Mutating a minibinder against a DUF6176 family protein

The target is a DUF6176 family protein from Gammaproteobacteria: METKLLKILLKPRSKTRVKQLINYIKKNIDQPKFEMAQKGYFWDSVFYESDQENDYLLIVLKSSDFSNIMLDDSQLVETEFRAFYNQFRKDCWHPSGYKDLEVLACFNQAMEFGIN

The starting binder: SKERRKEIRKIAEKLLLKPFRLVLEHNVEEDAELKAEYKRLAKEALKELRKYMKKNGMDKMLRLALKVIAKAASQSSSSSSQ

Modelled complex:
């Protein structure tokens, strides 16, 4: 299982909209689950960071193979989650974009003692 | 009509998510009888999905949804290969 971390700069005052997004996902989990299964990855965890000047949304992504993600929109079935998330990005993502943070190591399997 | 098309799409979305959820439940179920029941229910949900989408001219959406559901079914645990 491979891991990636996205760090998204948010527009000011986005925390309430982030909470609304998380609540939507919790209430409608099958929708994003279906969409991400099509693409070949999923959101493992989501964090909110605030510093003196900026707010950020951090998303831990997991995939068995990030080099084989389905990116062709014509091969995707969209759910209502897609429209909801697209509106969230339009309203809350800062136009300067996001960063894919470099993953140096993932120790989860190496540090587990195997259970057969 | 815009409203009718929106309702048709909402119903279609519910109908495609049902077999998807049932396949996922099948994949993690360890009890052989319940696992077989989830498989049977998924097949019935797929019949309903096909009927509705063909009735409403949604053949492309049906084909793509079946790809996702089939992909989910192929991700069954290693115990299913025994």
């Amino acid at each position: 299982m491979e891991t990636k971390l996205l760090k998204i700069l948010l527009k000011p005052r986005s925390k309430t909209r982030v909470k609304q997004l998380i609540n939507y996902i919790k209430k409608n989990i099958d929708q994003p689950k279906f969409e991400m299964a099509q693409k070949g990855y999923f959101w493992d965890s989501v964090f909110y960071e605030s510093d003196q000047e900026n707010d950020y949304l951090l998303i831990v992504l997991k995939s068995s193979d990030f080099s084989n993600i389905m990116l062709d929109d014509s091969q995707l079935v969209e759910t209502e989650f897609r429209a909801f998330y697209n509106q969230f990005r339009k309203d809350c993502w800062h136009p300067s974009g996001y960063k894919d943070l470099e993953v140096l190591a993932c120790f989860n399997q190496a540090m587990e003692f195997g259970i057969n | 009509s815009k409203e009718r098309r929106k309702e048709i799409r909402k119903i279609a979305e519910k109908l495609l998510l049902k077999p998807f959820r049932l396949v996922l439940e099948h994949n993690v179920e360890e009890d052989a009888e319940l696992k077989a029941e989830y498989k049977r229910l998924a097949k019935e949900a797929l019949k309903e999905l096909r009927k509705y989408m063909k009735k409403n001219g949604m053949d492309k959406m049906l084909r793509l949804a079946l790809k996702v559901i089939a992909k989910a079914a192929s991700q069954s645990s290693s115990s299913s290969s025994q």

All structures and effects on binding here are computed rather than measured, and reflect how a structure prediction model judges each interface.

1. The binder takes L to K at position 17 and V to I at position 68, and predicted binding is weaker. Originally, binder L17 in helix 1 lies against target D30, Q31 and F34, and binder V68 in helix 3 against target F34 and Q38. The mutant cannot be placed reliably. A charge beside the aromatic ring may be costly, but neither mutation is tested alone. The starting binder remains the working design.

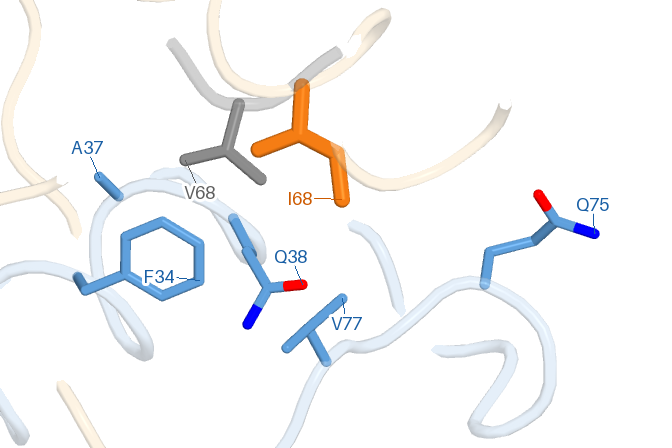
V to I at position 68, laid onto the earlier pose, with the old side chain gray, the new one orange and target F34, A37 and Q38 blue. Dashes in these pictures mark polar contacts in a single prediction; the text follows the consensus of the predictions, so the two can differ.

2. A to G at position 65, in helix 3, is predicted to be advantageous and enters the working design. Both residues only graze target F34 and V77, while binder R21 gains packing against target D30. Removing a methyl group may let the binder settle differently, though the local contacts show no clear cause.

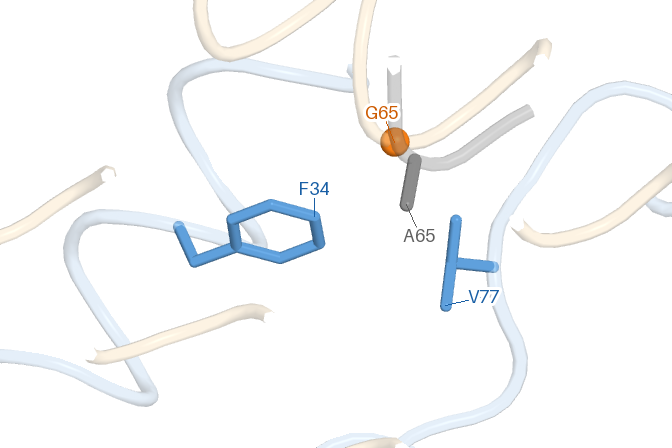
A to G at position 65, with target F34 and V77.

3. With L to W at position 64 and Q to K at position 82, the mutant ranks far lower. Binder L64 in helix 3 rests on target Q75, whereas the binder's terminal Q82 has no lasting contact. No dependable binding mode emerges for the mutant. The bulky tryptophan is the likelier cause, although the pair leaves this open.

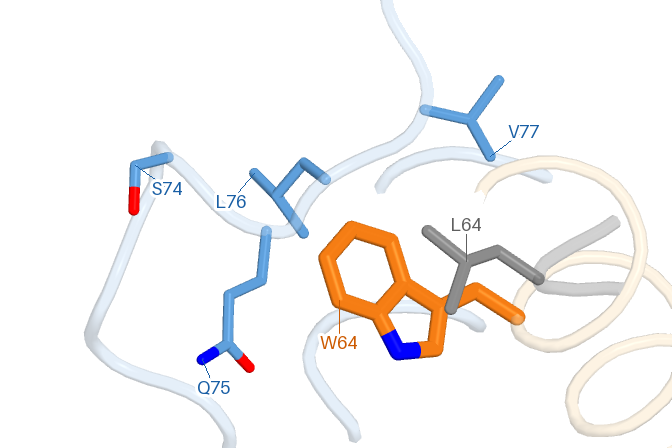
L to W at position 64, with target S74, Q75, L76 and V77.

4. F to Y at position 20, in helix 1, is computed to be unfavorable. The phenylalanine sits against target K33, F34 and A37. Tyrosine keeps the first two and hydrogen bonds to the target K33 backbone, but both it and binder V68 lose target A37. The new bond apparently does not repay the lost nonpolar packing.

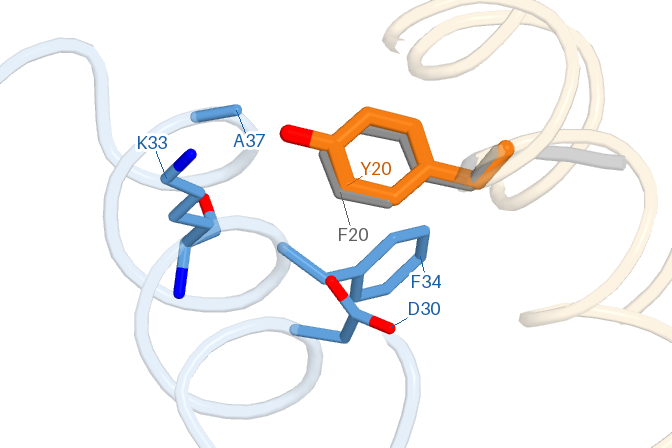
F to Y at position 20, with target D30, K33, F34 and A37.

5. L to P at position 24 makes predicted binding much weaker. The leucine only brushes target K33, yet the mutant has no trustworthy placement. Proline lacks the backbone hydrogen that a helix uses for bonding, so it probably distorts helix 1.

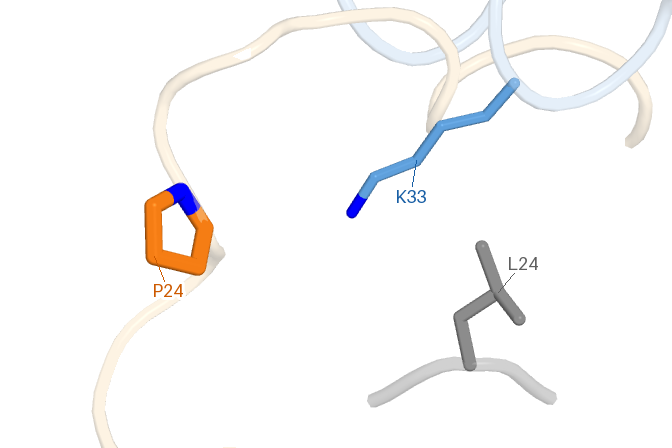
L to P at position 24, laid onto the earlier pose, with target K33.

6. The mutant combining E to A at position 13 and R to K at position 21 ranks higher and becomes the working design. Binder E13 in helix 1 contacts target T79 and E80 and bonds to the latter's backbone, but brings two negative charges together. Alanine merely skims target V77 and E78. At position 21, lysine keeps the packing against target D30 without arginine's salt bridge. The binder shifts: its R9 gains hydrogen bonds to the backbone of target S74 and L76, and its L17 gains target D30, while its F20 loses target A37 and its K60 loses a bond to target S74. Relief of charge repulsion is plausible, but neither mutation can be credited alone.

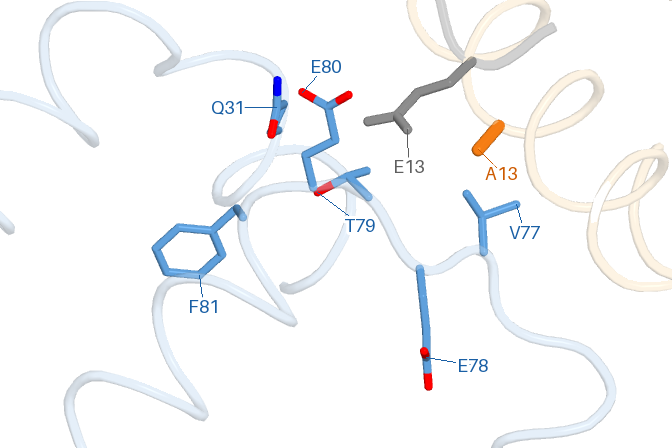
E to A at position 13, with target V77, E78, T79 and E80.

7. After M to S at position 61, in helix 3, predicted binding is stronger, and the mutation is kept. Methionine leans on target V77, whereas serine hydrogen bonds to the backbone of target Q75. Binder L64 gains target Q38, and binder R9 gives up its backbone bonds. A short polar side chain seems to suit the backbone available here.

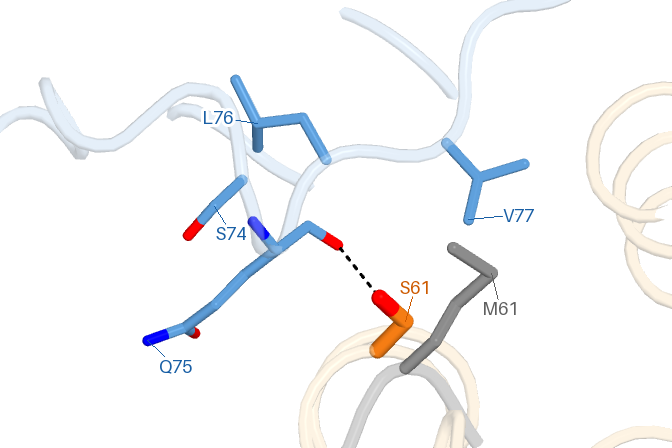
M to S at position 61, with target S74, Q75, L76 and V77.

8. A to V at position 13 is predicted to be severely damaging. Alanine lies at the edge of contact with target V77, E78 and T79, and with valine the binder's placement becomes uncertain. The branched side chain may crowd this loop in the shifted pose, and it also suits a helix less well.

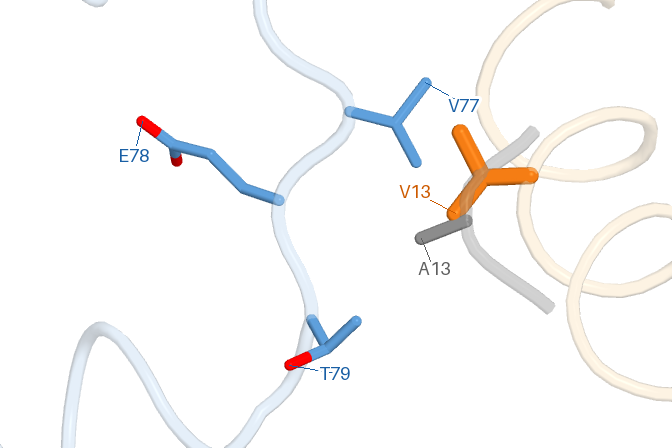
A to V at position 13, with target V77, E78 and T79.

9. Together, S to R at position 61 and L to I at position 64 rank lower than the working design. Arginine moves the backbone hydrogen bond from target Q75 to S74 and lies along target Q75 and V77. Isoleucine keeps target Q38 but exchanges target M70 for L76. The new contacts seem to fit less well, though either mutation could be responsible.

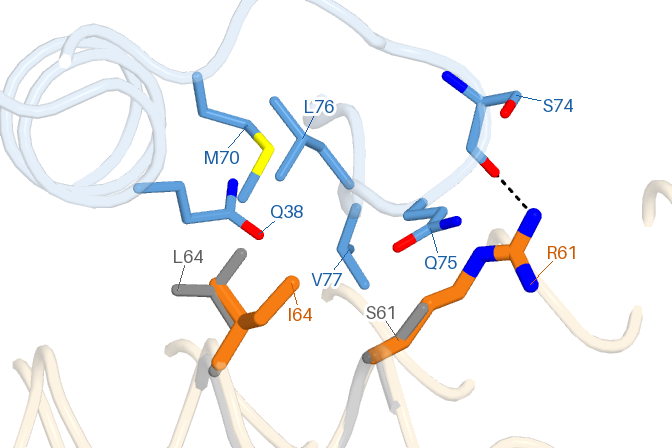
S to R at position 61 and L to I at position 64, with target Q38, M70 and S74 through V77.

10. A to N at position 72, in helix 3, is computed to be highly unfavorable. Neither residue holds a contact with the target, but binder L16 loses target V77 and binder L64 loses target Q38. The effect looks indirect, perhaps because asparagine supports a helix less well than alanine.

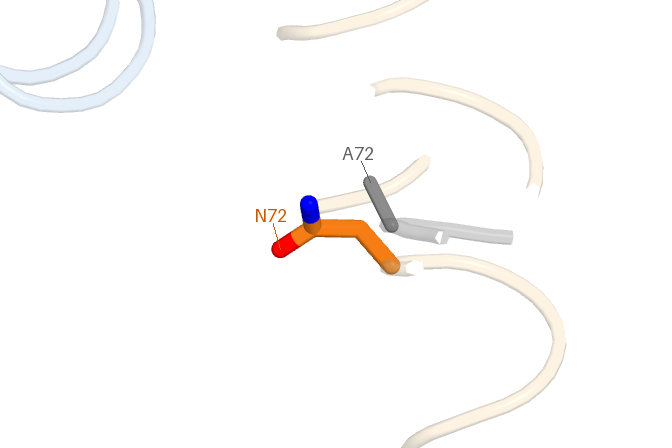
A to N at position 72, with no target residue near enough to draw.

11. With I to V at position 69, also in helix 3, predicted binding is far weaker. Both side chains scarcely reach target F34. Binder R9 regains its bond to the target L76 backbone, while binder L64 loses target Q38. The smaller residue may loosen the binder's own packing, but the contacts do not explain so large a drop.

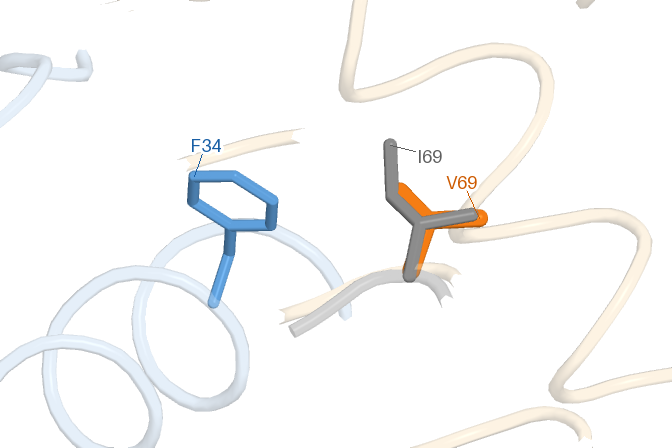
I to V at position 69, with target F34.

12. A mutant carrying K to R at position 35 and S to R at position 61 ranks much lower. Binder K35 in helix 2 has no stable target contact, while binder S61 bonds to the target Q75 backbone. The mutant finds no convincing pose. Suspicion again falls on arginine at position 61, although it is not tested by itself.

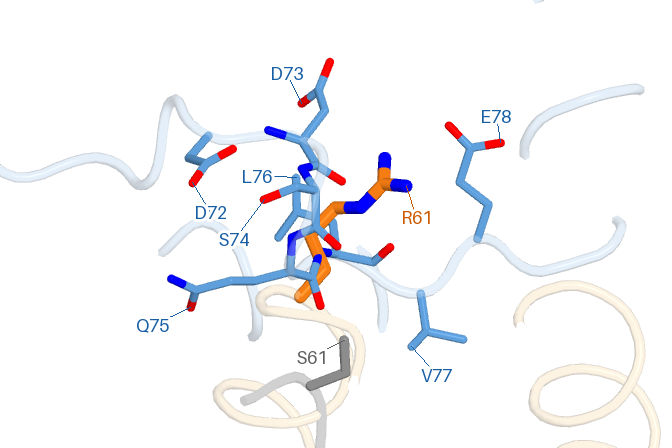
S to R at position 61, laid onto the earlier pose, with target D72 through E78.

13. A to R at position 13 is predicted to be very damaging. Alanine's light contact with target V77, E78 and T79 gives way to an unreliable pose, even though the nearby target E78 offers an opposite charge. As with valine, the shifted binder may have too little room for a larger residue.

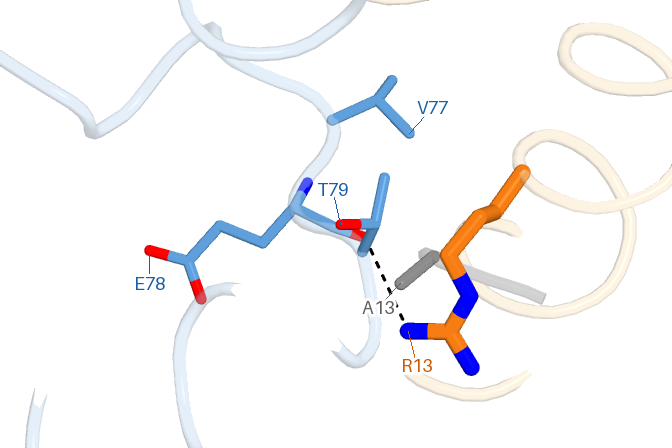
A to R at position 13, with target V77, E78 and T79.

14. L to A at position 16, in helix 1, leaves predicted binding much weaker. Leucine spans target F34 and V77, whereas alanine reaches only the former. Binder I69 gains packing against target F34, but this apparently cannot replace a nonpolar bridge between the target's helix and loop.

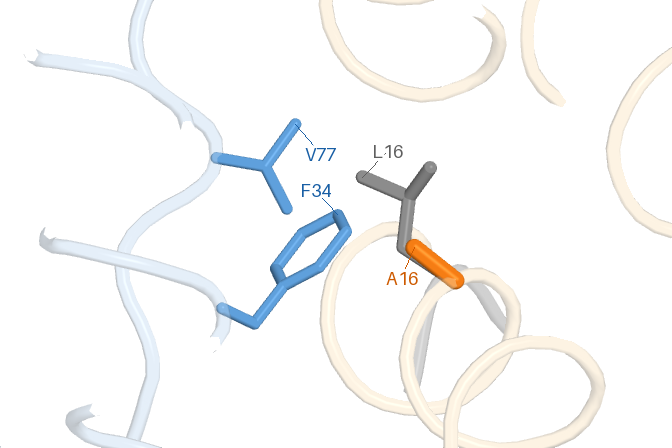
L to A at position 16, with target F34 and V77.

15. K to I at position 21 is computed to be strongly unfavorable. Lysine by now only grazes target D30, and isoleucine sits more firmly against it. However, binder F20 loses target D30 and binder L64 loses target Q38. An acidic neighbor probably prefers a flexible, positive side chain to a branched hydrocarbon.

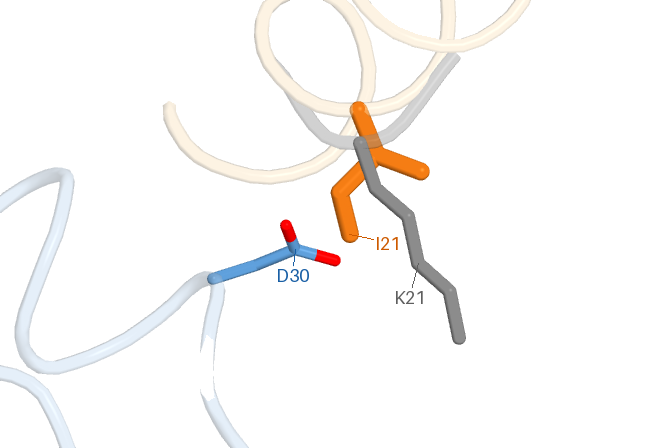
K to I at position 21, with target D30.

16. With L to E at position 64, the mutant ranks far lower. Leucine nestles against target Q38 and M70, and the glutamate version cannot be positioned with confidence. A likely reason is the cost of burying a charge beside methionine.

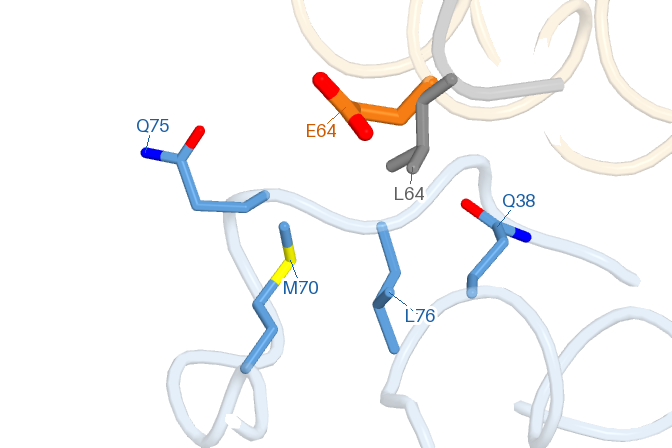
L to E at position 64, with target Q38, M70, Q75 and L76.

The best design overall is mutant 7, which ranks far higher than the start and has a confidently predicted interface. It carries E to A at position 13, R to K at position 21, M to S at position 61 and A to G at position 65.

Its sequence: SKERRKEIRKIAAKLLLKPFKLVLEHNVEEDAELKAEYKRLAKEALKELRKYMKKNGMDKSLRLGLKVIAKAASQSSSSSSQ

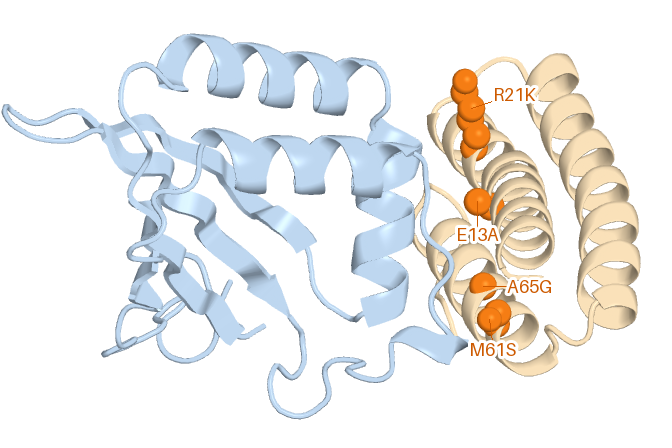
The final complex, with the target pale blue, the binder pale orange and side chains that differ from the start as orange spheres.

For this target, the predictions favor a nonpolar patch around target F34, supplied by binder L16, L17, F20 and V68. Position 16 needs enough length to reach target V77 as well, and position 20 does better with phenylalanine than tyrosine. Binder L24 extends the patch to target D30. On helix 3, the favored arrangement has leucine at position 64 against target Q38 and M70, and a small hydrogen bonding residue at position 61 for the backbone of target Q75, a residue that binder K60 also touches.

Around these contacts, the predictions favor alanine at binder position 13, glycine at 65 and a positive side chain at 21. They argue against larger residues at 13, a negative charge at 64, proline within helix 1 and, less certainly, arginine at 61, tryptophan at 64 or lysine at 17. Binder I69 and A72 are best retained, since even residues with little or no target contact can matter greatly to predicted binding.